How does a binder grip a surface made mostly of loops, where acidic side chains, exposed backbone and greasy patches lie side by side? That is the problem posed by this site on a DUF4352 domain-containing protein from Amycolatopsis, and the binder here is a nanobody. The structures and all the effects on binding that follow come from computation, not experiment.

The target sequence: MARQSVDTQQVTLTGTDAGGTSPTAEGDIVDTGGTVFLLVSNTGASPATVTVQSQATYYGLDVEDLAVSVPAGATRAIGPLITEPFGFPASDANYKRAFVDYTGTVADLKRSVLSLT

The starting nanobody: QVQLQESGGGLVQAGGSLRLSCAASGSTSDISSMGWYRQAPGKEREFVAGIRRGGTAKYADSVKGRFTISRDNDTVYLQMNSLKPEDTAVYYCAALTYSYRLGYEPELYWGQGTQVTVSS

Computed backbone of the complex, before any changes:
């Protein structure tokens, strides 16, 4: 299976349903931007890790990925998912989008991609 | 605030091997990747090899298959096999810092360099 492209939900004055859906082991493709973030909840008994891949290189050296632990029973807002360092360059089909990976029991996770604009 | 100390350079005959080491000290928790660069007289400094904290390595085409980069925490090594006269250069260790908590401005730190001379 391929990565899932996850739509960005706008946060509005009438409220946005941010309950989310479960990711898969293949991970996600998400938008980047200065107002974009992930909301990840973990209803399982074990911690999970959310990894936002870095695409940034500086003089040939890579910037490490962002790894965030989501403890059992916790919810984490992760962001802003700024295009640098997370977004792919213009030469890539995924220009300005980022790859997000999940480890742990993915069926126990729910995630949403949200933006204030 | 990162200091890099290289060692292992020297004179070697073509076809020989050398192993370079570089230890980082100071504010090392923000080091993302480390690597090696080289500069021959009259030429610009060029990338040789780099390695992430997690162990993923990259190499310049000119050294693939001959050089191997490895890393143990904040110490990086370059095993150089099948050396050629054109590998003669000053080899510099480099470390890239980046902090998601403190911002997105990368900084690149350099060692003092170690001479590698390959005689024919």
């Amino acid at each position: 299976m391929a990565r899932q492209s996850v739509d960005t939900q706008q946060v509005t004055l009438t409220g946005t349903d941010a309950g989310g859906t479960s990711p898969t082991a293949e991970g996600d493709i998400v938008d980047t931007g200065g107002t974009v973030f992930l909301l990840v909840s973990n209803t399982g008994a074990s911690p999970a890790t959310v990894t936002v891949q870095s695409q940034a290189t500086y003089y040939g050296l890579d910037v490490e990925d962002l790894a965030v632990s989501v403890p059992a029973g916790a919810t984490r807002a992760i962001g802003p998912l700024i295009t640098e360092p997370f977004g792919f360059p213009a030469s890539d089909a995924n220009y300005k989008r980022a790859f997000v990976d999940y480890t742990g029991t993915v069926a126990d996770l729910k995630r949403s991609v949200l933006s204030l604009t | 605030q990162v200091q890099l100390q290289e060692s292992g350079g020297g004179l070697v005959q073509a076809g020989g091997s050398l192993r370079l080491s570089c230890a980082a000290s100071g504010s090392t928790s923000d080091i993302s990747s480390m690597g090696w660069y080289r500069q021959a007289p009259g030429k610009e400094r060029e990338f040789v090899a780099g390695i992430r904290r997690g162990g993923t390595a990259k190499y310049a085409d000119s050294v693939k298959g001959r050089f191997t980069i490895s890393r143990d925490n904040d110490t990086v090594y370059l095993q150089m096999n099948s050396l050629k006269p054109e590998d003669t250069a000053v080899y510099y260790c480099a470390a890239l810092t980046y902090s998601y908590r403190l911002g997105y401005e990368p900084e690149l730190y350099w060692g003092q360099g170690t001479q590698v001379t390959v005689s024919s």

Residues are numbered sequentially along each chain, not by an antibody scheme. Every swap is in the nanobody, and each variant is built on and compared with the working design, the best one so far.

What happens on changing arginine 52 to tyrosine, when this CDR2 residue lies against the target's Asp62 and Glu64 and forms salt bridges with Asp62 and Asp65? Predicted binding is weaker. The tyrosine only rests on Asp62, although the binder's Arg53 picks up a salt bridge to Glu64. A bulky ring that makes no polar bond probably suits this acidic spot poorly.

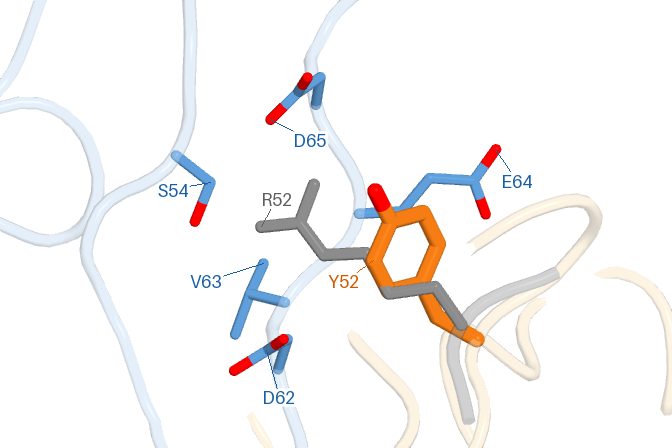
Arginine 52 to tyrosine near the target's Asp62, Glu64 and Asp65, with the old side chain gray, the new one orange and target residues blue. The close-ups each come from a single predicted structure, whose polar contacts are dashed; the text goes by what most predictions agree on, which may be fewer bonds.

In CDR1, Gly35 grazes the target's Leu61, while in CDR2, Arg53 meets Glu64 through a backbone hydrogen bond and packing. What comes of glycine 35 to serine with arginine 53 to leucine? Computed binding goes down. The serine settles against Leu61 and the leucine keeps both Glu64 contacts, but the binder's Arg52 loses its salt bridge to Asp62. Trading a positive charge for a hydrocarbon beside an acid may hurt, though neither swap is tested alone.

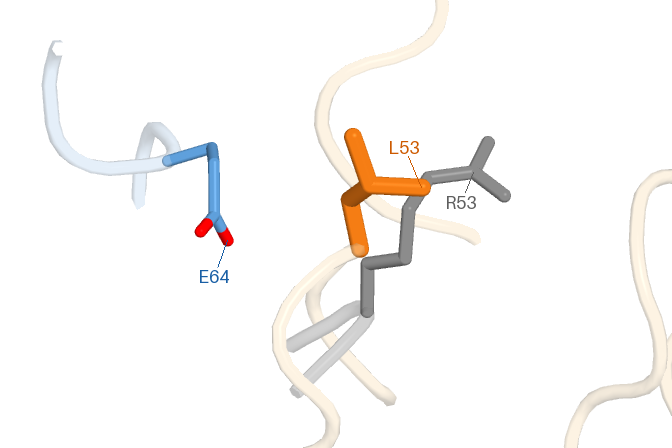
Arginine 53 to leucine beside the target's Glu64.

In CDR3, Tyr100 hydrogen-bonds to the backbone of the target's Glu64 and lies against Asp65, Leu66, Pro85 and Phe86. How does tyrosine 100 to arginine fare alongside arginine 52 to aspartate, at the position bridging Asp62 and Asp65? The pair is expected to reduce affinity. The aspartate finds no lasting partner and the new arginine just brushes Phe86. Repulsion between acids and loss of the ring's broad contact are both plausible causes.

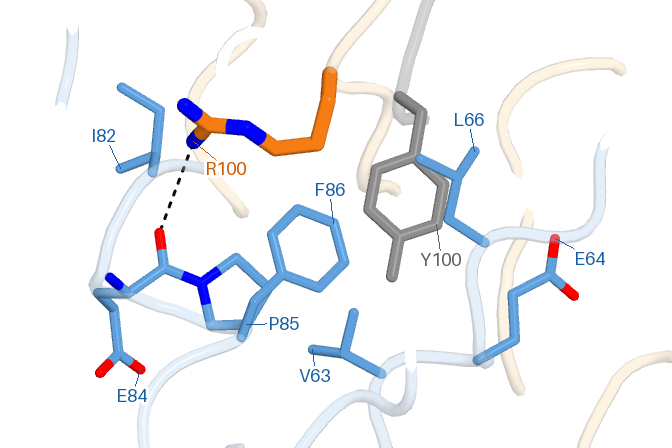
Tyrosine 100 to arginine, with the target's Glu64, Leu66, Pro85 and Phe86.

What about serine 33 to histidine, where the CDR1 serine touches the target's Leu61 and hydrogen-bonds to the backbone of Asp62? Predicted binding is much weaker. The complex has no reliable modelled arrangement, so new contacts cannot be read. A ring is probably too large for a position this close to the target's backbone.

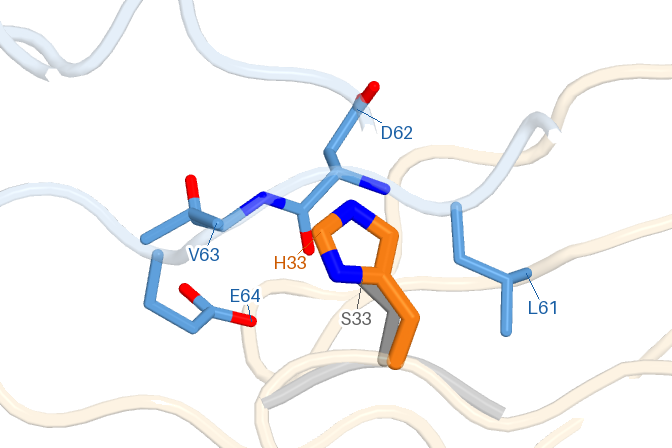
Serine 33 to histidine, laid onto the earlier design's pose, near the target's Leu61 and Asp62.

What follows from glycine 35 to leucine, at the edge of the target's Leu61, plus tyrosine 100 to valine, at the ring spanning Glu64 through Leu66, Pro85 and Phe86? Computed binding falls sharply, and the nanobody cannot be placed with confidence. Leucine may crowd its neighbors, valine may leave a gap, or both.

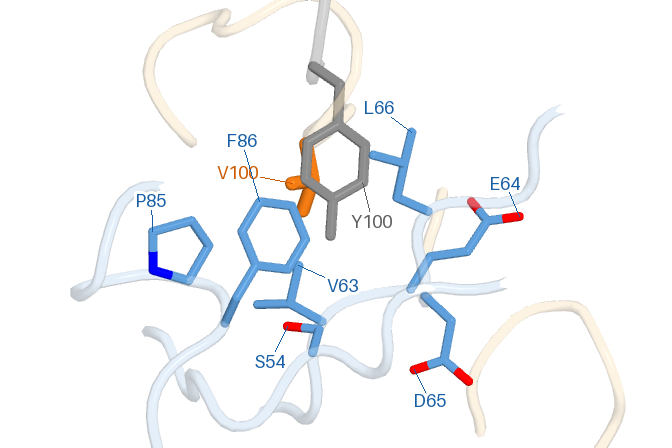
Tyrosine 100 to valine, with the target's Glu64, Leu66, Pro85 and Phe86.

In CDR3, Tyr98 sits on the target's Val63, and Leu108 on Tyr58 and Tyr59. What do tyrosine 98 to valine and leucine 108 to isoleucine do together? Predicted binding is stronger, and this variant becomes the working design. Both new residues keep the same partners, and the binder's framework Trp110 now reaches Tyr59, though its Phe47 leaves Gly60 and its Arg52 lets go of Asp65. Compact, branched side chains may fit this hydrophobic face more snugly, but the credit cannot be divided.

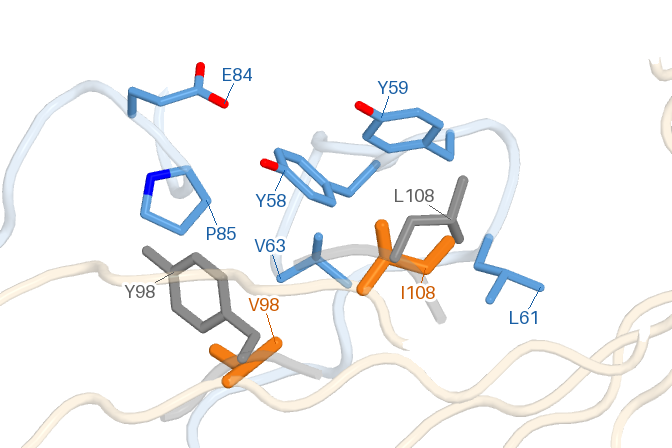
Tyrosine 98 to valine and leucine 108 to isoleucine, with the target's Tyr58, Tyr59 and Val63.

The binder's Ser33 still bonds to the backbone of Asp62, and Tyr104 in CDR3 now covers the target's Val63, Ile82, Glu84 and Pro85. How does serine 33 to phenylalanine with tyrosine 104 to aspartate turn out? A large drop in affinity is expected, and no dependable structure emerges. The phenylalanine likely repeats the crowding suspected for histidine, while the aspartate would put a negative charge on a largely nonpolar patch beside Glu84.

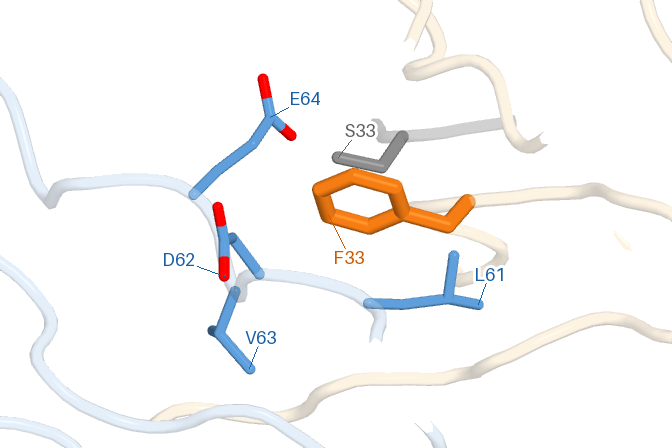
Serine 33 to phenylalanine near the target's Leu61 and Asp62.

What is the effect of proline 106 to arginine, at a CDR3 position resting on the target's Tyr58? Computed binding goes up, and the swap joins the working design. Arginine keeps the Tyr58 contact and adds a salt bridge to Glu84. Its shape probably explains the gain: a long hydrocarbon stem can lie along the ring while the charged tip reaches the acid.

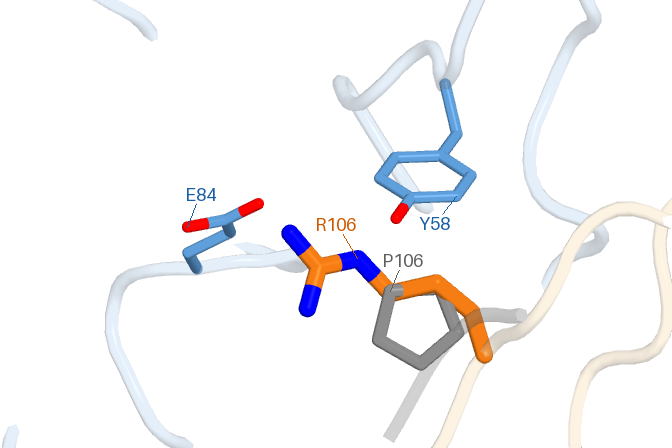
Proline 106 to arginine, with the target's Tyr58 and Glu84.

What if tyrosine 104 to phenylalanine, over the target's Val63, Ile82, Glu84 and Pro85, accompanies arginine 106 to tyrosine, at the link between Tyr58 and Glu84? Predicted binding is far weaker. The phenylalanine loses Glu84, and the new tyrosine touches Tyr58 and Val63 but offers Glu84 a hydrogen bond in place of a salt bridge. The binder's Tyr100 also slips off Asp65 and Pro85. A looser hold around Glu84 may be the cost.

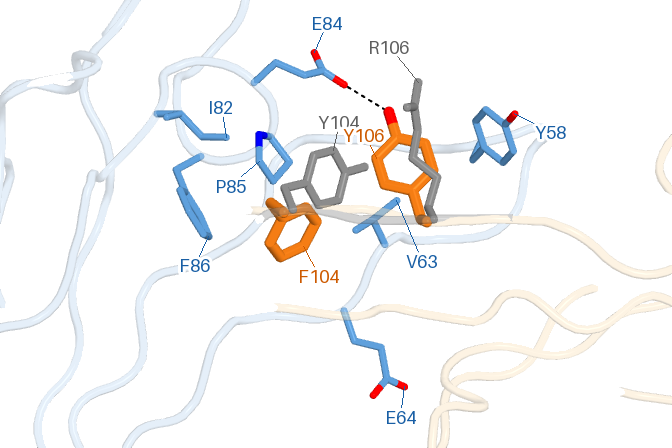
Tyrosine 104 to phenylalanine and arginine 106 to tyrosine, with the target's Tyr58, Val63, Glu84 and Pro85.

And how does tyrosine 104 to phenylalanine, on that same patch, do with serine 33 to leucine, at the contact with the target's Leu61 and Asp62? Computed binding drops steeply. Leucine still touches Leu61 but cannot make the serine's hydrogen bond, and the binder's Ser32 and Arg52 lose their bonds to Glu64 and Asp62. The phenylalanine trades Ile82 for Tyr58. Bulk at position 33 may push the loops apart, though the missing tyrosine hydroxyl could also matter.

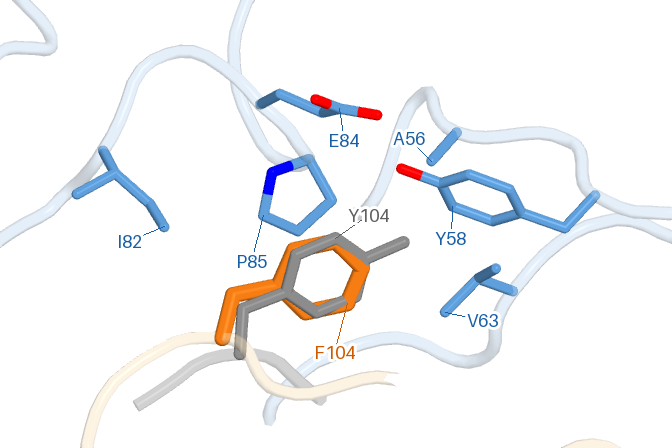
Tyrosine 104 to phenylalanine, with the target's Tyr58, Val63, Ile82 and Pro85.

In CDR2, Gly50 skims the target's Leu61, while Arg106 holds Tyr58 and Glu84. What results from glycine 50 to serine with arginine 106 to glutamine? This variant is expected to reduce affinity. The serine makes only faint contact with Gly60 and Leu61, and the binder's Lys58 loses its hydrogen bond to the Gly60 backbone. Glutamine stays on Tyr58 but has no charge to pair with Glu84, a likely part of the decline.

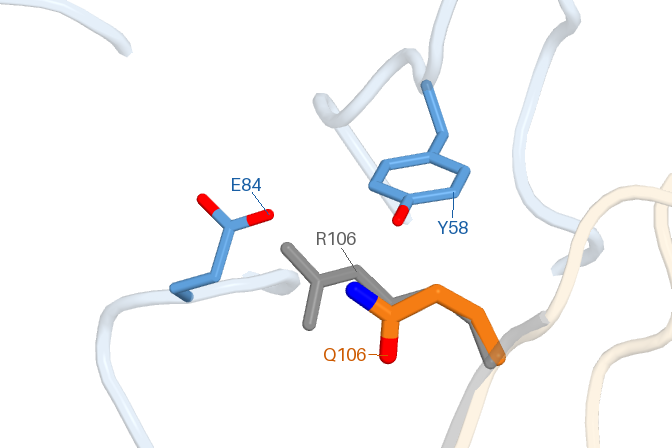
Arginine 106 to glutamine, with the target's Tyr58 and Glu84.

The binder's Tyr100 and Tyr104 share the target's Pro85, the first also reaching Glu64 through Leu66 and Phe86, the second Val63, Ile82 and Glu84. What do tyrosine 100 to leucine and tyrosine 104 to tryptophan bring? Predicted binding is much weaker. The leucine scarcely reaches Leu66, and the tryptophan gains Phe86 but gives up Glu84. Hydrophobic character alone apparently cannot replace the tyrosines' shapes and hydroxyls.

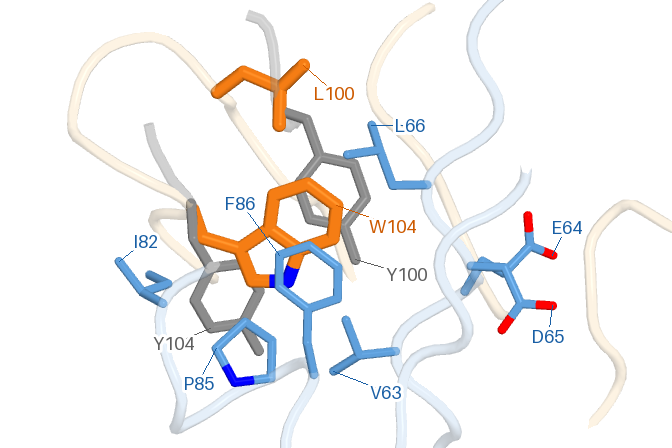
Tyrosine 100 to leucine and tyrosine 104 to tryptophan, with the target's Leu66, Ile82, Pro85 and Phe86.

How does serine 33 to glycine compare, given the serine's contact with the target's Leu61 and its bond to the Asp62 backbone? Computed binding is about the same, and the working design keeps its serine. Glycine only brushes those two residues, while the binder's Arg52 regains a salt bridge to Asp65. Set beside the larger replacements, this suggests that smallness matters more here than the hydrogen bond.

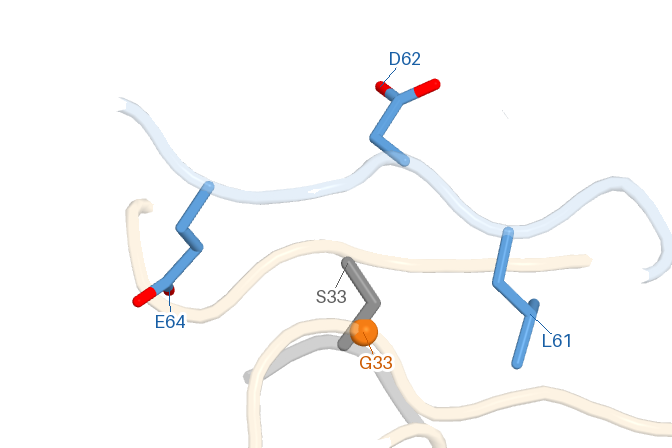
Serine 33 to glycine near the target's Leu61 and Asp62.

What happens when tyrosine 100 to valine, at the ring bonded to the target's Glu64 and lying on Leu66, Pro85 and Phe86, is paired with arginine 106 to leucine, beside Tyr58 and Glu84? Affinity is expected to fall greatly. The valine makes no lasting contact, and the leucine touches Tyr58 and Val63 with no salt bridge. Valine is probably too short, and leucine has nothing to offer an acid.

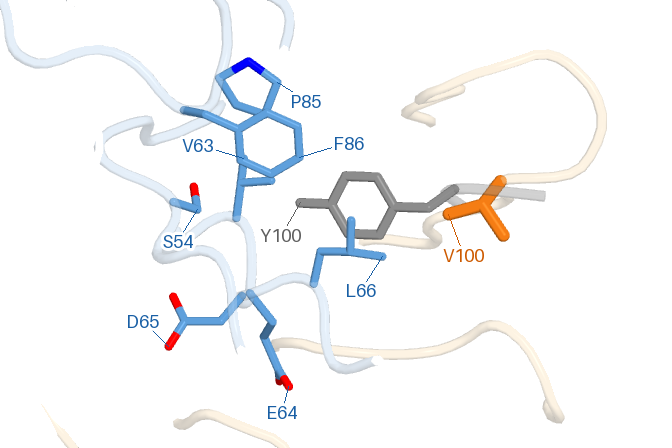
Tyrosine 100 to valine, with the target's Asp65, Leu66, Pro85 and Phe86.

In CDR3, Leu96 nestles against the target's Tyr58, Leu61 and Val63, and Tyr100 has its usual partners around Leu66 and Pro85. What comes of leucine 96 to valine with tyrosine 100 to asparagine? Computed binding goes down markedly. The valine loses Val63 and the asparagine hardly meets Leu66. The binder's Tyr104 leaves Ile82 and Glu84 to bond with the backbone of Glu64 and Asp65. Shortening both side chains likely leaves the hydrophobic surface underfilled.

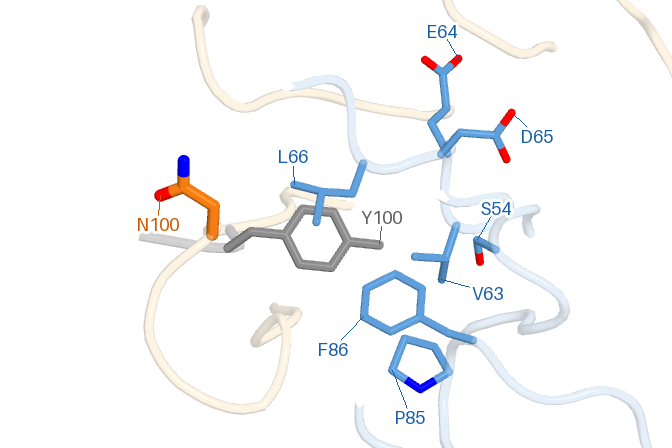
Tyrosine 100 to asparagine, with the target's Glu64, Asp65, Leu66 and Pro85.

The binder's Arg52 now touches only the target's Asp62, forming a salt bridge, and nearby Gly54 in CDR2 has no lasting partner. What do arginine 52 to asparagine and glycine 54 to aspartate do? They are expected to enhance affinity, and both enter the working design. Asparagine lies against Asp62 and hydrogen-bonds to it, while the aspartate makes no steady contact. A short amide may serve as well as a flexible arginine, since the binder's Lys58 also pairs with Asp62, but the contacts do not clearly explain the gain or say which swap supplies it.

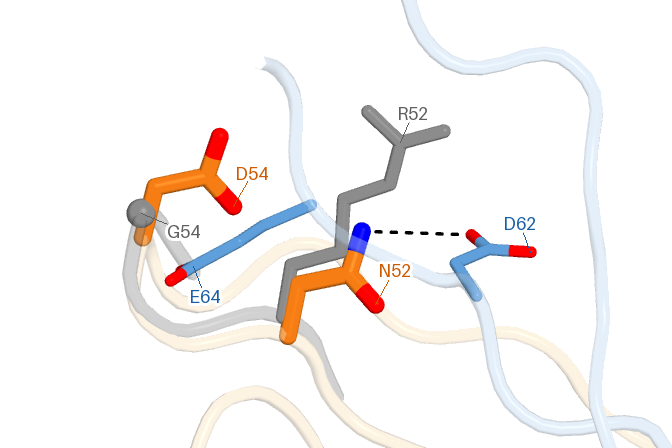
Arginine 52 to asparagine and glycine 54 to aspartate, with the target's Asp62 and Glu64.

The best design overall carries Asn52, Asp54, Val98, Arg106 and Ile108. Its predicted binding is far stronger than that of the starting nanobody, and its interface is modelled with confidence.

Its sequence: QVQLQESGGGLVQAGGSLRLSCAASGSTSDISSMGWYRQAPGKEREFVAGINRDGTAKYADSVKGRFTISRDNDTVYLQMNSLKPEDTAVYYCAALTVSYRLGYEREIYWGQGTQVTVSS

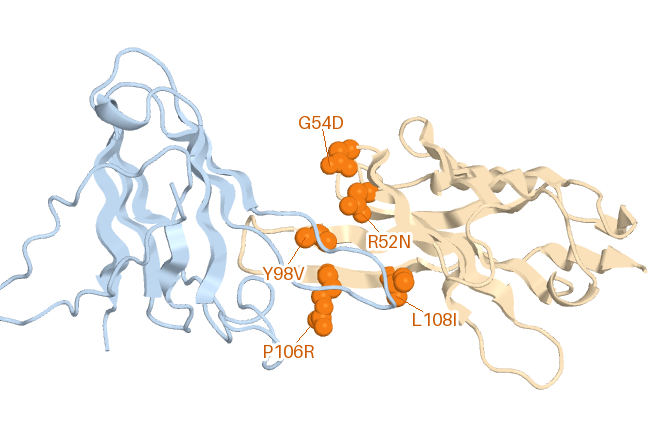
The whole final complex, with the target pale blue, the binder pale orange and side chains that differ from the start as orange spheres.

For this target, the predictions favor a hydrophobic CDR3 face flanked by well-placed polar partners. The binder's Leu96, Val98 and Ile108, helped by Trp110, cover the target's Tyr58, Tyr59, Leu61 and Val63. Tyrosines at binder positions 100 and 104 cover the patch around Pro85, and every variant replacing either has weaker predicted binding, though always with a second swap present. At binder position 106, arginine is favored, reaching both Tyr58 and Glu84.

Along the target's acidic loop, the favored binder has a hydrogen-bonding residue such as asparagine at 52, with Lys58 paired to Asp62 and Arg53 to Glu64. Its Ser32, Ser33 and Tyr37 bond to exposed target backbone, and position 33 should stay as small as serine or glycine. The predictions count against bulk at 33, tyrosine at 52 and, less certainly, an acid at 52 or 104, loss of the ring at 100 and loss of the charge at 106.